Engineer: The target is the Peptidase S74 domain of the tail spike protein from an Escherichia phage.

Target sequence: SDADHKYGISSINTKVLKAWSRVGFKQYGLNSEAERNLDSIHFGVLAQDIVAAFEAEGLDAIKYGIVSFEEGRYGVRYSEVLILEAAYTRHRLDKLEEMYATN

Starting minibinder: MTLEEEYEMQVRDYQRLEAIIQRLLDSGQASPEEAERLRQFNDAQFGNFLILFAAVARGDDIFN

Modelled complex:
């Protein structure tokens, strides 16, 4: 997006990538659906897991805009998480390619 | 970048790892067992991306 509207532009902190690597993908039901007798299984990530993973690296996940905590409820900003997962994948591919590079 | 463009980039990254695996096999740097583990890892990573992609497409950005 437009760099003219941003400040402090840098590469993603590798500690953020390390923290993200600890977050597991989960399946679950939603309480709101169960209250309506809907029993669908959903896939996703848990905000609490992201918070704990960031804390393990000395980072505050709320500060990064990847999770929110509003009115007693956690949320996940999946658009941010999607970019983070893509960045993590590319980071590991770059590392793997460097490790096994042949000219 | 649009969601469709992000999907296309992830497909390219998936294909990139498949190509790396084949290069490692061809050069003898990876055994068939090691290559299979890398392929399973690639498939799992793509699956994780699809979970997130679906969540964004559904508009699950704030709550879950």
């Amino acid at each position: 997006s437009d760099a003219d509207h941003k400040y402090g532009i840098s590469s993603i902190n590798t500690k953020v990538l390390k923290a993200w690597s600890r977050v597991g993908f989960k399946q679950y039901g939603l309480n709101s659906e169960a209250e309506r007798n809907l029993d669908s299984i959903h896939f996703g990530v848990l905000a609490q897991d992201i918070v704990a993973a960031f804390e393990a690296e000395g980072l505050d996940a709320i500060k990064y805009g990847i999770v929110s905590f509003e009115e007693g409820r956690y949320g996940v900003r999946y658009s941010e998480v999607l970019i983070l997962e893509a960045a993590y994948t590319r980071h590991r591919l770059d590392k793997l390619e460097e490790m096994y590079a042949t000219n | 970048m649009t969601l469709e463009e992000e999907y296309e980039m992830q497909v390219r990254d998936y294909q990139r790892l498949e190509a790396i695996i084949q290069r490692l096999l061809d050069s003898g740097q990876a055994s068939p067992e090691e290559a299979e583990r890398l392929r399973q890892f690639n498939d799992a990573q793509f699956g994780n991306f699809l979970i997130l992609f679906a969540a964004v497409a559904r508009g699950d950005d704030i709550f879950n």

Analyst: However plausible they look, the structures and binding outcomes here are computed predictions, not measurements.

Engineer: What does F to L at position 63, in the binder's tail loop, do?

Analyst: The design ranks slightly better and becomes the baseline. The phenylalanine only grazes target G75, and the leucine brushes both G75 and S68. Elsewhere, binder E6 comes to rest on target L82, and binder D61 on target R77. The leucine's own contacts are too faint to explain the gain.

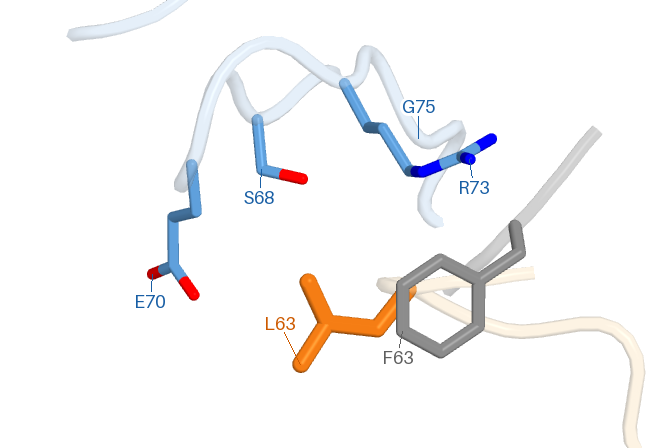
F to L at position 63, with the old side chain in gray, the new one in orange, and target S68, E70, R73 and G75 in blue. In every panel, a dashed line is a polar contact in that particular model; some don't hold up in repeat predictions, and the text doesn't count them.

Engineer: And F to L at position 41, in the second helix?

Analyst: That probably ranks worse, so F41 stays. The ring lies against target R92, whereas leucine finds no lasting contact. The smaller side chain may fall short of the arginine.

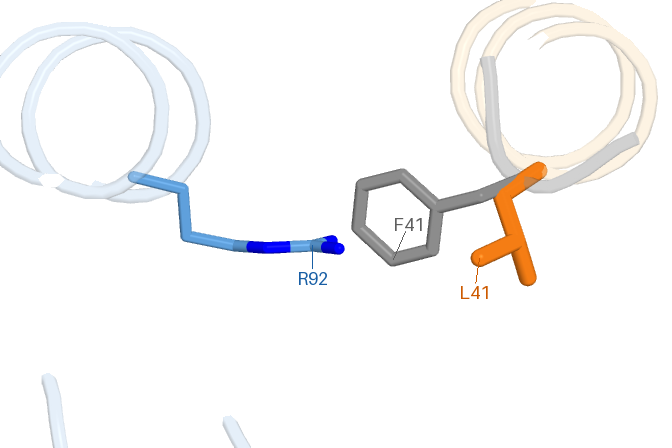
F to L at position 41, beside target R92.

Engineer: How about A to I at position 55, further along that helix?

Analyst: It scores about level with the baseline and is not kept. Both side chains sit against target Y78, and the extra bulk brings no clear benefit in this design.

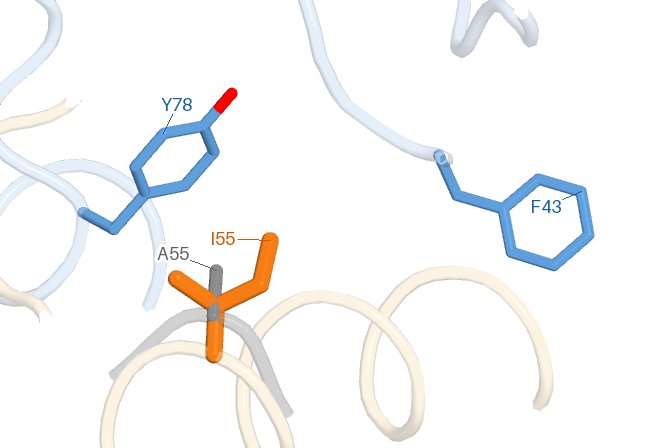
A to I at position 55, with target F43 and Y78.

Engineer: What happens with D to K at position 60, in the tail loop?

Analyst: The design scores below the baseline and is dropped. The aspartate rests on target Y78, but with lysine the binder cannot be placed reliably. The charge reversal may unsettle the loop, though there are no trustworthy new contacts to judge from.

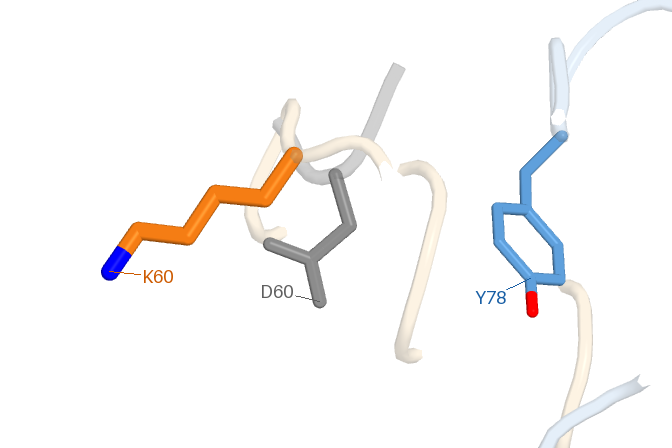
D to K at position 60, near target Y78.

Engineer: And F to Y at position 49, in the second helix?

Analyst: It ranks worse, so F49 remains. Phenylalanine presses against target L82, while the tyrosine design has no dependable binding arrangement. The only addition is a hydroxyl, which suggests that this greasy spot accommodates a polar group poorly.

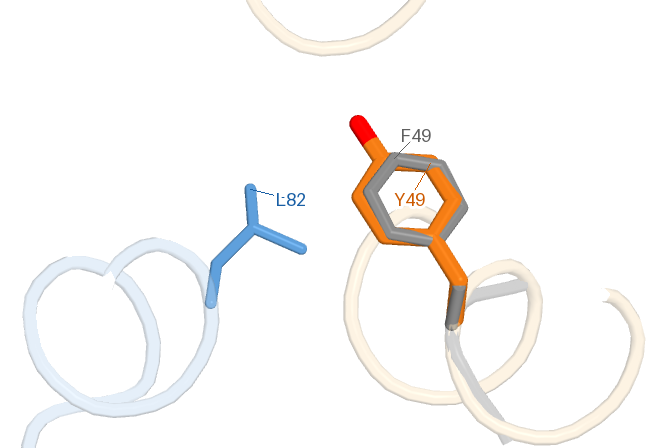
F to Y at position 49, beside target L82.

Engineer: Take three replacements together: L to A at position 24 in the first helix, with N to R at position 48 and A to I at position 55 in the second.

Analyst: The modelled interface improves greatly, and all three enter the baseline. Each position keeps its target partner: Y100 for 24, F25 for 48 and Y78 for 55. Binder Q10 now touches and hydrogen-bonds to target T89, and binder I20 reaches target L93, although binder R16 loses its salt bridge to target D94. The isoleucine at 55 makes little difference alone, which points to the other replacements or the combination, but none can take sole credit.

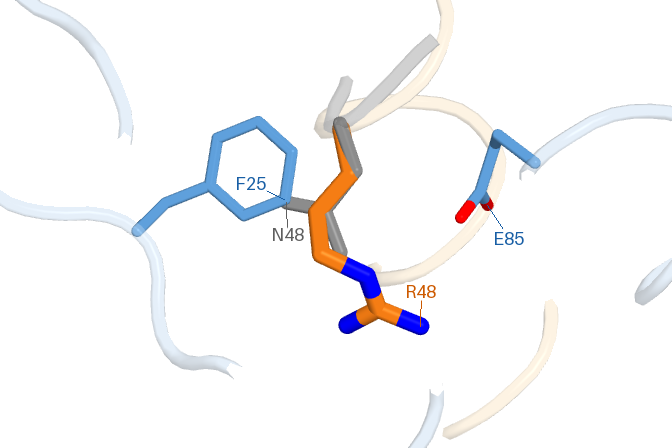
N to R at position 48, with target F25 and E85.

Engineer: What about F to E at position 41, in the second helix?

Analyst: The ranking is essentially unchanged, and F41 is retained. The ring's contacts with target Y88 and R92 give way to a salt bridge with R92. Since leucine loses touch with that arginine, the position seems to benefit from engaging it, whether by a ring or an opposite charge.

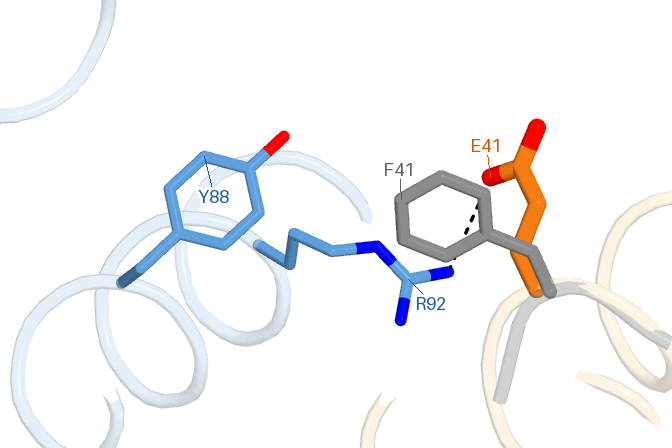
F to E at position 41, with target Y88 and R92.

Engineer: And Q to N at position 10, in the first helix?

Analyst: It ranks about the same, so the baseline stands. Glutamine lies against target A86 and T89 and hydrogen-bonds to the latter. Asparagine, one carbon shorter, holds no consistent contact. Gains elsewhere, including a hydrogen bond from binder Q29 to the backbone of target Y100, may offset the loss.

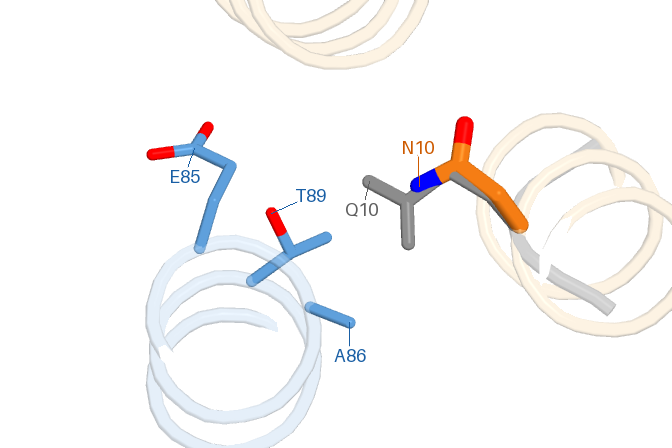
Q to N at position 10, with target E85, A86 and T89.

Engineer: Consider I to W at position 20 in the first helix, plus L to Q at position 63 and N to Q at position 64 in the tail.

Analyst: This design scores far below the baseline, and none of it is kept. Isoleucine nestles among target L93, L96, E97 and Y100, and tryptophan keeps all but L93. Binder position 63 still touches target Y78 and shares a backbone hydrogen bond with target V76. Position 64 keeps its hold on target R73, but trades a hydrogen bond to the backbone of target Y74 for packing. Binder Q10 also lets go of target T89. The bulky tryptophan might displace the first helix, but its effect cannot be separated from the tail replacements.

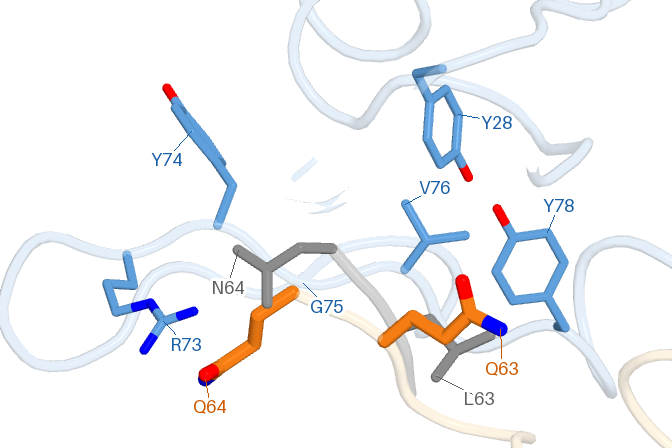
N to Q at position 64 and L to Q at position 63, with target R73, Y74, V76 and Y78.

Engineer: How does R to F at position 48, in the second helix, fare?

Analyst: The modelled interface deteriorates sharply, so R48 stays. Both residues lean on target F25, so that contact alone does not explain it. Arginine's charged tip plausibly suits the nearby acidic target E85, to which phenylalanine offers no such partner. Binder Q10 and I20 also lose target T89 and L93, respectively.

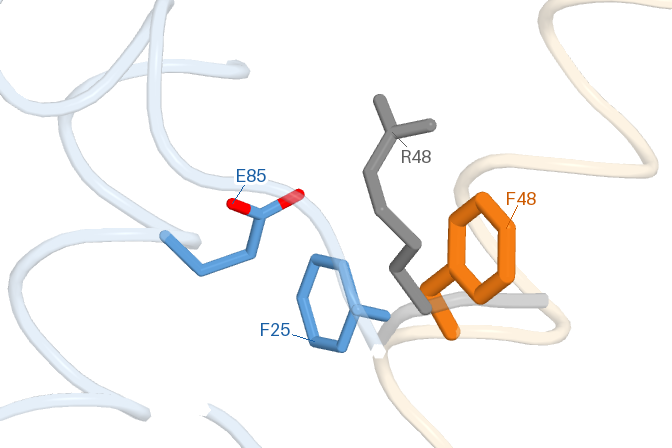
R to F at position 48, with target F25 and E85.

Engineer: And F to K at position 53, in the same helix?

Analyst: That is expected to reduce affinity, and it is set aside. Either side chain only skims target L82, so the direct contacts say little. A charge may be unwelcome beside this hydrophobic patch, or the ring may support the binder's own fold.

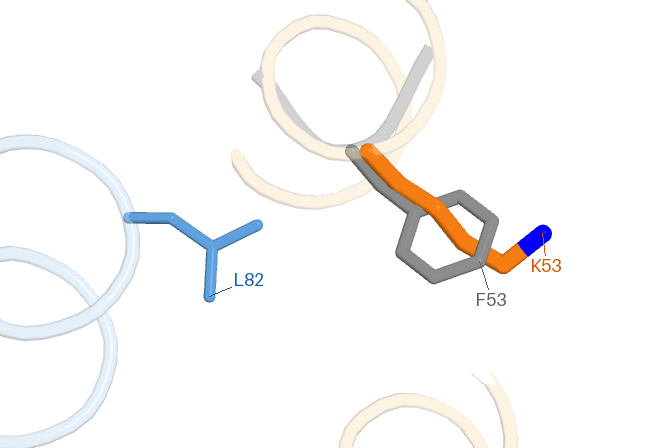
F to K at position 53, near target L82.

Engineer: What comes of L to G at position 17, in the first helix?

Analyst: The design ranks better and becomes the baseline. Leucine sits against target R92 and L93, while glycine hardly reaches L93. Meanwhile, binder R16 regains its salt bridge to target D94, and binder L38 meets target Y100. Glycine usually destabilizes a helix, but removing bulk here may let neighbouring residues settle more comfortably against the target.

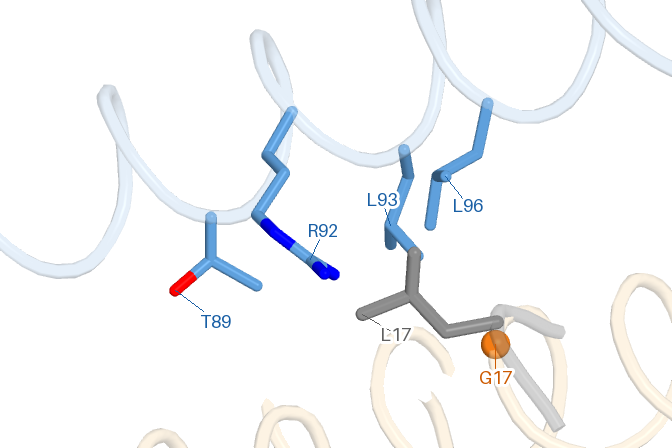
L to G at position 17, with target T89, R92, L93 and L96.

Engineer: And E to L at position 6, near the start of that helix?

Analyst: It scores slightly above the baseline and is carried forward. Glutamate makes only glancing contact with target L82 and I83, whereas leucine fits against both. Binder F53 also closes in on target L82. A nonpolar side chain probably matches these two hydrophobic residues better than a carboxylate does.

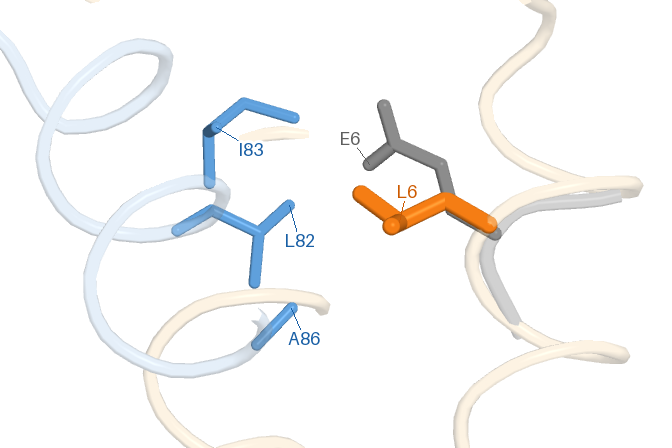
E to L at position 6, with target L82, I83 and A86.

Engineer: What about I to D at position 62, in the tail loop?

Analyst: Predicted affinity hardly moves, and I62 stays. Isoleucine covers target G75 and R77, while aspartate touches target Y78 instead. Binder D61 loses its hydrogen bonds to target S79, but new contacts, such as binder Q10 against target A86, may compensate.

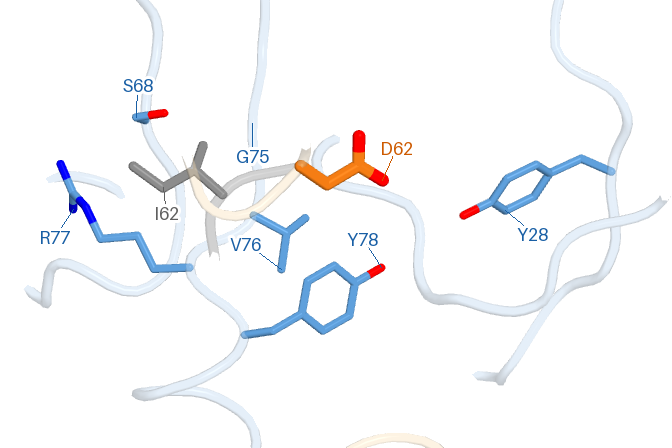
I to D at position 62, with target G75, V76, R77 and Y78.

Engineer: Take D to Q at position 13 and G to Y at position 17 in the first helix, with F to K at position 41 in the second.

Analyst: The design ranks far worse, leaving the baseline as it is. Glutamine still touches target L93 but gives up the aspartate's salt bridge to target R90. Tyrosine lies across target R92, L93 and L96, hydrogen-bonding to the backbone of the first two. Lysine scarcely meets target R92, where the baseline's ring rests. The lost charge pair, renewed bulk at 17 and a positive charge near an arginine could each contribute, but this design isolates none of them.

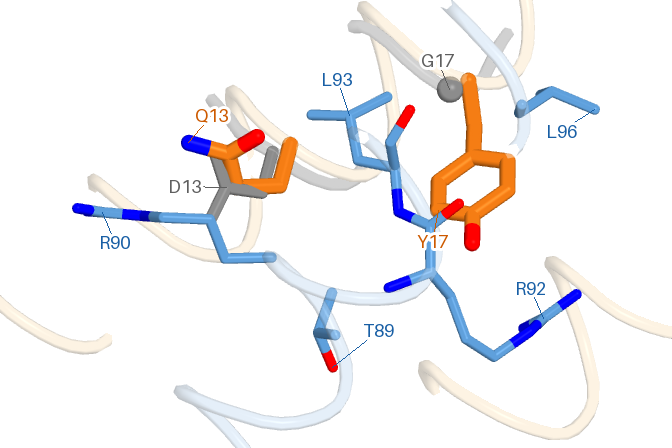
D to Q at position 13 and G to Y at position 17, with target T89, R90, R92, L93 and L96.

Engineer: Which design ranks best overall?

Analyst: The one combining E to L at position 6, L to G at position 17, L to A at position 24, N to R at position 48, A to I at position 55 and F to L at position 63. It ranks far better than the start, and its interface is predicted with confidence.

Final sequence: MTLEELYEMQVRDYQRGEAIIQRALDSGQASPEEAERLRQFNDAQFGRFLILFAIVARGDDILN

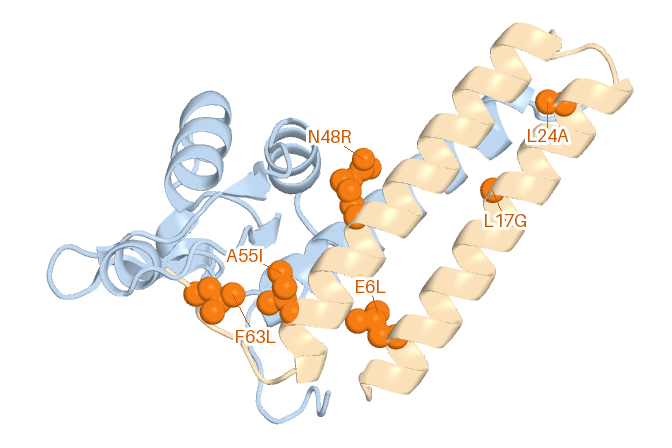
The whole final complex, with the target in pale blue, the binder in pale orange and side chains that differ from the start as orange spheres.

Engineer: What does this target want from a binder?

Analyst: The predictions favor a hydrophobic face over target F25, Y78, V81, L82 and I83, supplied by binder L6, F49, I51, L52, F53, I55 and V56. Alongside it they favor complementary charges. In the best design, binder R48 rests on target F25 and forms a salt bridge with E85, while binder D13, R16 and R23 pair with the stretch of target helix bearing R90, D94 and E97.

Binder position 17 does best with glycine among the residues tried, and position 41 can meet target R92 with either phenylalanine or glutamate. Binder I20 and A24 offer compact nonpolar surfaces to target L96 and Y100, respectively. In the tail, binder D61 and L63 make backbone hydrogen bonds with target Y78 and V76, while position 62 tolerates aspartate.

The predictions disfavor phenylalanine at binder position 48, tyrosine at 49, lysine at 53 or 60, and probably leucine at 41. Large aromatics at 17 or 20 also call for caution, though that evidence comes only from designs with several replacements.